# Side-chain substitutions in an antibody Fv modelled against Mu-like prophage protein gp16

The starting design was an antibody Fv, with heavy (HC) and light (LC) variable domains, docked against a largely helical surface of Mu-like prophage protein gp16. All structures and effects of sequence changes were inferred by computation, and none was measured.

Target sequence: MKSKYIKLIHIAKSQLNLDDDTYRHLLLNITKKTSTKDMTVWELEKILNNFKSKGFKVKSSKKTGKITATEPVHKKIRSLWLALADAGEIKNRSEKAINSYVKRITGVEVMDWLTKKQARVVIESLKSWQARI

Starting design: VH: DVQLQESGPSLVKPSQTLSLTCSVTGDSITDDEWSWIRKFPGNRLEYMGYVASGGFIIYNPSLKSRISITRDTSKNQYYLDLNSVTTEDTATYYCANLIRNYWGQGTLVTVSA VL: DIVLTQSPATLSVTPGNSVSLSCRASQSVSILLHWYQQKSHESPRLLIKAISTRMSGIPSRFSGSGSGTDFTLSINSVETEDFGMYFCQQGSGPLYTFGGGTKLEIK

The predicted pose of the binder on its target:
Amino acid sequence: MKSKYIKLIHIAKSQLNLDDDTYRHLLLNITKKTSTKDMTVWELEKILNNFKSKGFKVKSSKKTGKITATEPVHKKIRSLWLALADAGEIKNRSEKAINSYVKRITGVEVMDWLTKKQARVVIESLKSWQARI
Amino acid sequence: DVQLQESGPSLVKPSQTLSLTCSVTGDSITDDEWSWIRKFPGNRLEYMGYVASGGFIIYNPSLKSRISITRDTSKNQYYLDLNSVTTEDTATYYCANLIRNYWGQGTLVTVSA
Amino acid sequence: DIVLTQSPATLSVTPGNSVSLSCRASQSVSILLHWYQQKSHESPRLLIKAISTRMSGIPSRFSGSGSGTDFTLSINSVETEDFGMYFCQQGSGPLYTFGGGTKLEIK
Repeated sequence: MKSKYIKLIHIAKSQLNLDDDTYRHLLLNITKKTSTKDMTVWELEKILNNFKSKGFKVKSSKKTGKITATEPVHKKIRSLWLALADAGEIKNRSEKAINSYVKRITGVEVMDWLTKKQARVVIESLKSWQARI
Repeated sequence: DVQLQESGPSLVKPSQTLSLTCSVTGDSITDDEWSWIRKFPGNRLEYMGYVASGGFIIYNPSLKSRISITRDTSKNQYYLDLNSVTTEDTATYYCANLIRNYWGQGTLVTVSA
Repeated sequence: DIVLTQSPATLSVTPGNSVSLSCRASQSVSILLHWYQQKSHESPRLLIKAISTRMSGIPSRFSGSGSGTDFTLSINSVETEDFGMYFCQQGSGPLYTFGGGTKLEIK
């Protein structure tokens, strides 16, 4: 949960073109802390909401198909998806297709927004699908 | 030789819970997908859902508010509970493993006042 | 989820004639498309696995074909034991689904 929010905050810093001094002043002003490592989930959420109000848009990657999440469960989902594609079950390898499947299983629009529990549900559904082959 | 046997009541009243047991012999239910499927009087089949490794469950969205599938690996049994039944739930209910092509005999459950 | 539409709903045939049963998917399915036969008071019997692989003990008069969204079960020279219900079934994605069925009956 926290690592998902921390990743999005770092993406937002880049999207909003914030230099390091400006970024840390924003964190300090919102939470009285200068490092995301020291923050609670509530504090991280406050920062993310502030960045969204400043124009940060959470969108799935297009054209590249790359997933920017580094969470181990997201890597597992991606690996299982690509294994099904290698087996001929899936023709579309893109992030958009993965997110559509994630939405079907969990109702969550983007893989990066999954809780750990939701990600495990997606992983188990993909493992069950793979066992059918 | 693997056998799947459905058991439970043959008559259930509307608004009650339909509860069935699938007893499996000759193979373990800890792996694979273990399914419930039903056949309506008009011969239409409906896939209801499964329980799989680690207790993972998937349900047909049309049933998701009413259905529960559980298992007891120590008894090698898995279960169907269908809440708030109506006469439209009258069907022959099958337990099955579609990966290995195992099917129970089916049990007719009638929902009637 | 993937909807499978079978046609015709009922097919009347004189034994000895050949028939084709159609199954269409609402979106592309992979190789996990199967055909079942179900006679009165029996459990479904798997005939054809993975589009075209005939199960052991199934007569050679049964065959499956197709790809993508369109699939066919063919029965060459129908015999009296072949009458009953026929279902297609898919296992791609999270949920299995069955087609609505085709009843094969004597003309």

Residues were numbered sequentially along each chain, not by an antibody convention. Target Arg132 was surrounded by HC Glu33 and Ile99, LC Leu32 and the third LC loop. The second HC loop lay along the target helix bearing Val121 to Ser128, while the first LC loop met target Glu89. Each step was compared with the reference, the best design up to that point.

## 1. HC F56L and LC G93Y

HC Phe56 packed against target Val121, Glu124 and Ser125, and the LC Gly93 backbone hydrogen-bonded to target Arg132. Swapping them for leucine and tyrosine likely made a looser binder than the reference. No reliable pose emerged. Lost aromatic packing or added bulk near Arg132 could have been responsible.

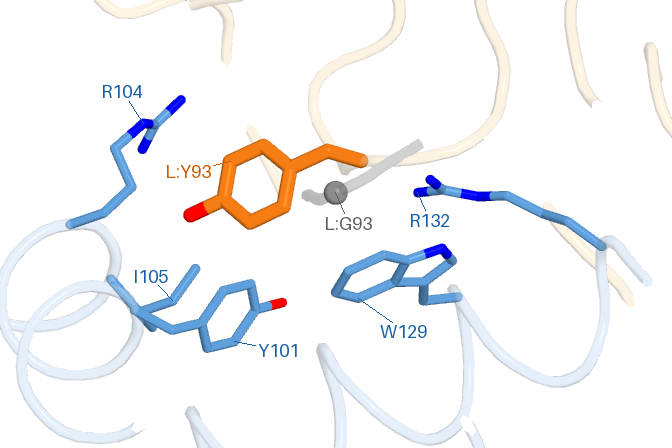
LC G93Y laid onto the earlier pose near target Arg104, Trp129 and Arg132, with the old side chain gray, the new one orange and target residues blue. These views use one predicted model apiece and draw its polar contacts as dashes; the description keeps to bonds found in a majority of the models.

## 2. LC S30G and LC L95D

LC Ser30 hydrogen-bonded to and packed against target Glu89, whereas LC Leu95 only grazed target Arg104 and Arg132. Judged against the reference, S30G with L95D conferred improved predicted binding, and both were carried forward.

Asp95 formed a salt bridge with Arg104, replacing one from LC Asp1. Gly30 made little contact, but the neighbouring LC Ile31 gained a backbone hydrogen bond to Glu89. HC Glu33 and Tyr50 gained hydrogen bonds to target Ser128 and Arg132, respectively, while LC Pro94 lost its backbone bond to Arg132. Charge pairing and a resettled loop were both plausible contributors.

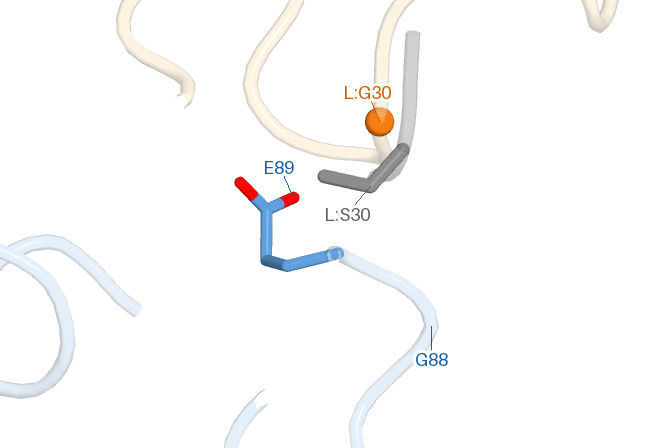
LC S30G beside target Gly88 and Glu89, with the old binder laid onto the new pose.

## 3. LC Y96S

LC Tyr96, in the third loop, packed against and hydrogen-bonded to target Arg132. The Y96S form was predicted to grip the target more tightly and became the reference. Ser96 made no consistent target contact, so the contacts did not explain the gain. Removing the ring may have eased crowding around the arginine.

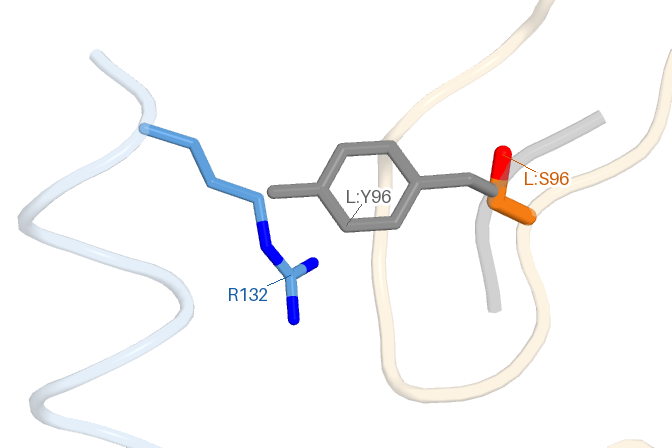
LC Y96S beside target Arg132.

## 4. HC I58L and LC G30S

HC Ile58 lightly brushed target Arg104 and Ile105, as LC Gly30 did target Gly88 and Glu89. The variant combining I58L and G30S was expected to bind worse and was set aside.

Leu58 hardly reached Ile105. Ser30 hydrogen-bonded to the Gly88 backbone and packed against Glu89, but LC Ile31 lost its packing on Glu89 and LC Leu32 lost its backbone bond to it. The serine may have gained contacts at its neighbours' expense, although neither swap was isolated.

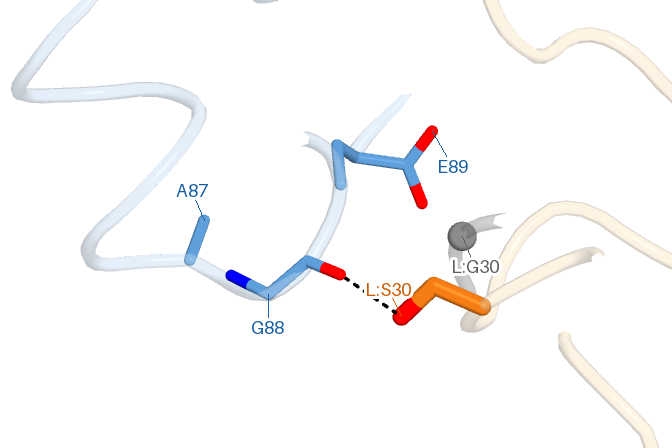
LC G30S beside target Ala87, Gly88 and Glu89.

## 5. LC L32R

LC Leu32 packed against target Glu89, Arg132 and Ile133, and its backbone bonded to Glu89. With L32R, predicted affinity fell far below that of the reference, and no dependable pose was found. Despite the nearby glutamate, a long cationic side chain probably fitted poorly beside Arg132 and Ile133.

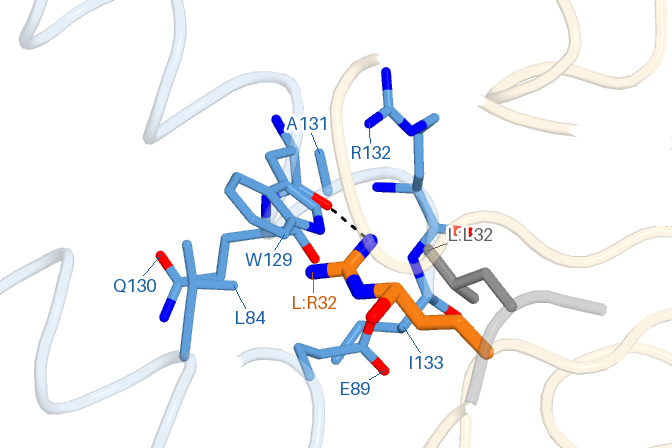
LC L32R among target Glu89, Trp129, Arg132 and Ile133.

## 6. HC F56Y and LC D95Y

HC Phe56 rested on target Val121 and Ser125, and LC Asp95 paired with target Arg104. The variant with tyrosine at both positions was predicted to lose much of its affinity. Its placement was uncertain. Removing the acid precluded that salt bridge, but the extra hydroxyl at HC 56 might also have contributed.

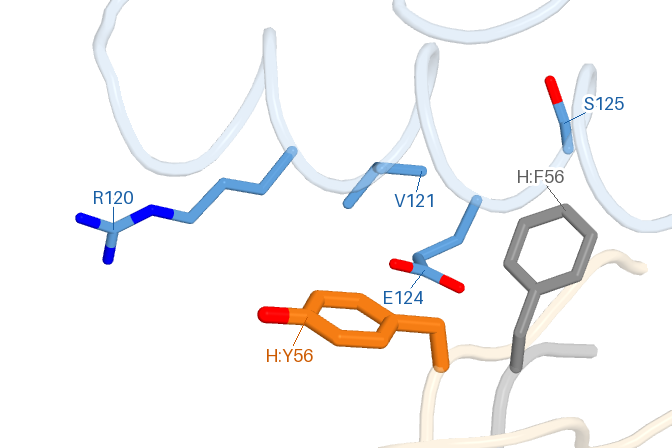
HC F56Y beside target Arg120, Val121, Glu124 and Ser125.

## 7. LC G30R

LC Gly30 lay at the edge of target Gly88 and Glu89. G30R likely made the binder looser than the reference. Arg30 packed against target Gly88, Glu89 and Lys91, and LC Ile31 gained packing on target Ile133, so additional contact brought no benefit. Repulsion from Lys91 or the loss of glycine's backbone freedom may have outweighed it.

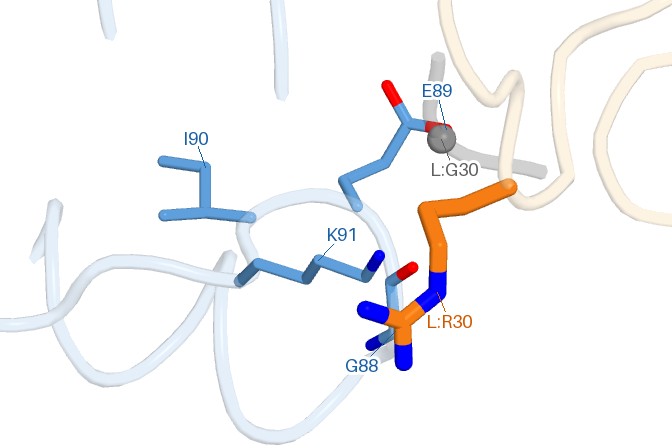
LC G30R beside target Gly88, Glu89 and Lys91.

## 8. HC E33I

HC Glu33, in the first loop, packed against target Arg132 and formed a salt bridge with it. Judged against the reference, E33I conferred greatly diminished predicted binding. The model could not place the variant with confidence. Isoleucine presumably left the enclosed arginine without its counter-charge.

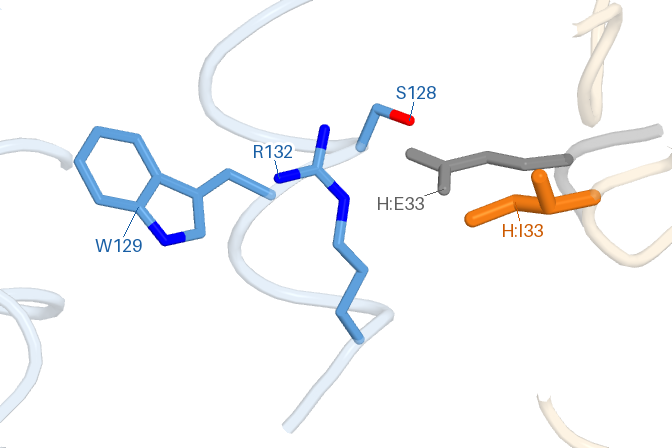
HC E33I laid onto the earlier pose near target Ser128, Trp129 and Arg132.

## 9. LC L32Y

LC Leu32 sat between target Glu89, Arg132 and Ile133. The L32Y form was computed to grip the target far less tightly. It had no well-defined pose. Tyrosine, uncharged but larger than leucine, pointed to limited space as a difficulty it might share with arginine.

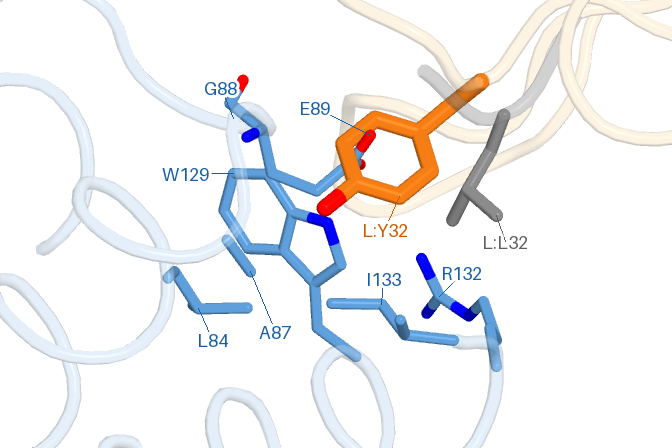
LC L32Y laid onto the earlier pose near target Glu89, Arg132 and Ile133.

## 10. LC G93F and LC D95T

LC Gly93 offered a backbone hydrogen bond to target Arg132, and LC Asp95 a salt bridge to target Arg104. The G93F and D95T variant was predicted to bind much worse.

Phe93 kept the backbone bond and packed against Arg104, and LC Ser92 gained a backbone bond to target Trp129. However, Thr95 made no lasting contact, and LC Pro94 lost its packing on Arg104. The new ring apparently could not replace these interactions, though the two swaps' effects could not be separated.

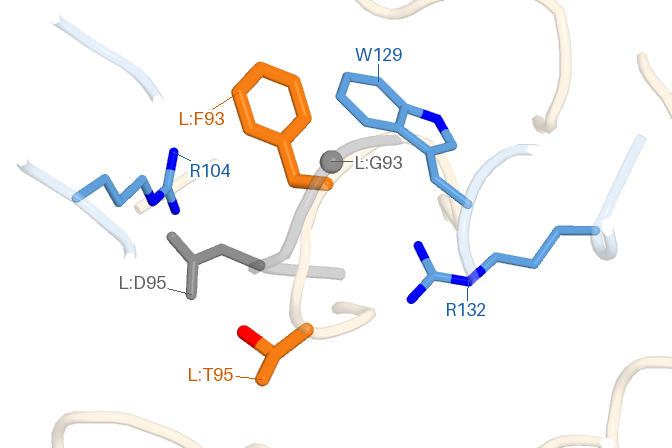
LC G93F and D95T near target Arg104, Trp129 and Arg132.

## 11. LC L32F

LC Leu32 supplied aliphatic packing against target Glu89, Arg132 and Ile133. With L32F, modelled affinity was sharply diminished relative to the reference, and the pose was unresolved. Since phenylalanine was nonpolar and lacked tyrosine's hydroxyl, size and shape best accounted for all three results at this position.

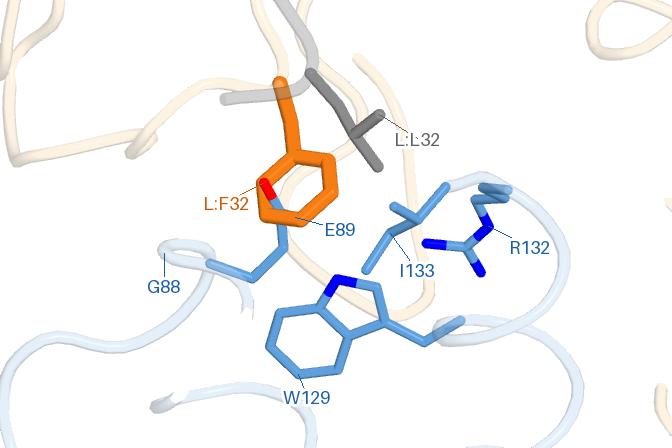
LC L32F laid onto the earlier pose near target Glu89, Arg132 and Ile133.

## 12. HC I58F

HC Ile58, in the second loop, made marginal contact with target Arg104 and Ile105. The I58F variant was expected to lose affinity. Phe58 found no stable target contact, suggesting that side-chain shape mattered more here than added hydrophobic area.

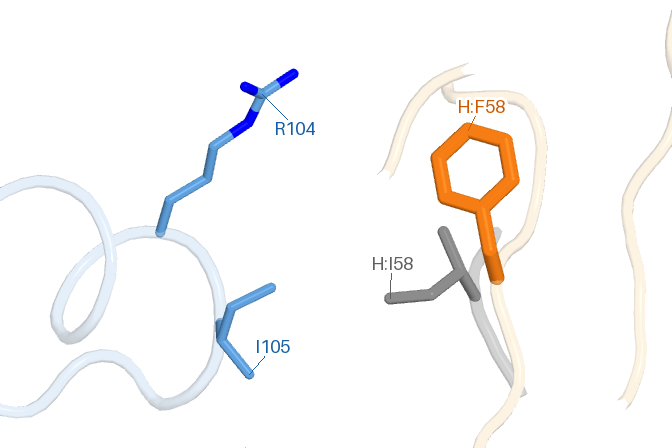
HC I58F near target Arg104 and Ile105.

## 13. HC A52V

HC Ala52, also in the second loop, scarcely reached target Ser128. A52V likely made a much tighter binder, and it became the reference.

Val52 packed against target Glu124 and Ser128. HC Phe56 exchanged packing on target Ser125 for Arg120, and HC Pro61 reached target Arg104. HC Glu33 lost its packing on Arg132 but kept the salt bridge. The two added methyl groups probably filled a gap against the helix and adjusted how the HC sat.

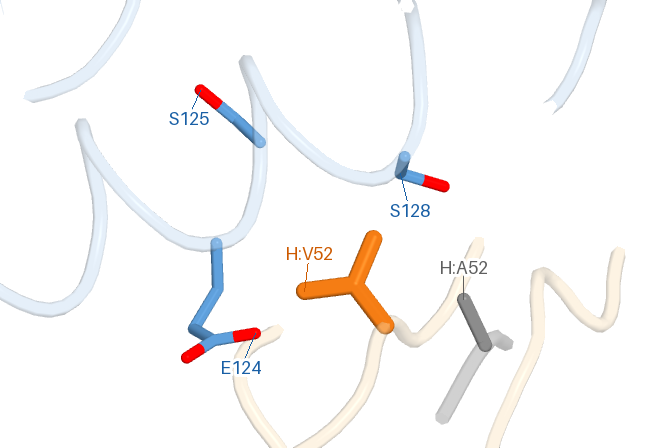
HC A52V beside target Glu124, Ser125 and Ser128.

## 14. LC S28V

LC Ser28, in the first loop, only skimmed target Lys91. Judged against the reference, S28V conferred essentially no change in predicted binding and was not retained. Val28 remained just as peripheral, which probably explained the indifference, although HC Ile58 gained packing on target Ser125.

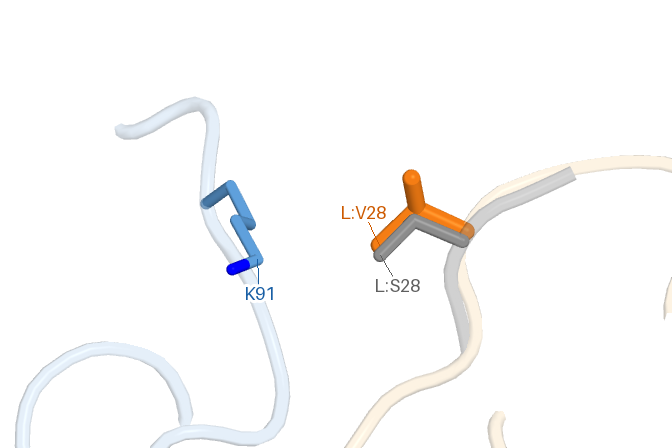
LC S28V near target Lys91.

## What the predictions favoured

The best design came from step 13 and carried HC A52V with LC S30G, L95D and Y96S. Its interface was modelled with confidence, and its predicted binding far exceeded that of the starting design.

Best design: VH: DVQLQESGPSLVKPSQTLSLTCSVTGDSITDDEWSWIRKFPGNRLEYMGYVVSGGFIIYNPSLKSRISITRDTSKNQYYLDLNSVTTEDTATYYCANLIRNYWGQGTLVTVSA VL: DIVLTQSPATLSVTPGNSVSLSCRASQSVGILLHWYQQKSHESPRLLIKAISTRMSGIPSRFSGSGSGTDFTLSINSVETEDFGMYFCQQGSGPDSTFGGGTKLEIK

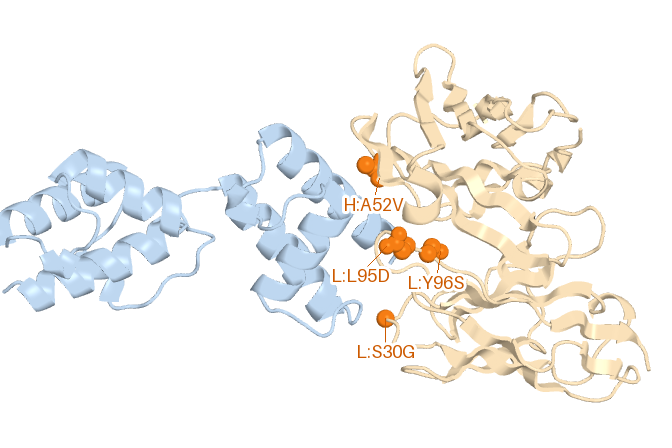
The whole final complex, with the target pale blue, the binder pale orange and side chains that differ from the start shown as orange spheres.

The predictions favoured acidic partners for two target arginines: glutamate at HC 33 for Arg132 and, on evidence from paired swaps only, aspartate at LC 95 for Arg104. Arg132 also received hydrogen bonds from HC Tyr50 and the backbones of LC Gly91 and Gly93, while a small serine was preferred to tyrosine at LC 96.

Nonpolar contacts were best supplied by closely fitting side chains: valine at HC 52 against target Glu124 and Ser128, leucine at LC 32 against target Glu89, Arg132 and Ile133, and isoleucine at HC 58 against target Ile105. HC Phe56 covered target Val121 but was never varied alone. Glycine suited LC 30, where the neighbouring backbone bonded to Glu89, and LC 28 accepted either serine or valine.

The predictions disfavoured aromatic or long charged residues at LC 32, arginine at LC 30, phenylalanine at HC 58, and every variant that removed either acid. Aromatic residues at LC 93 fared poorly too, though always alongside another swap.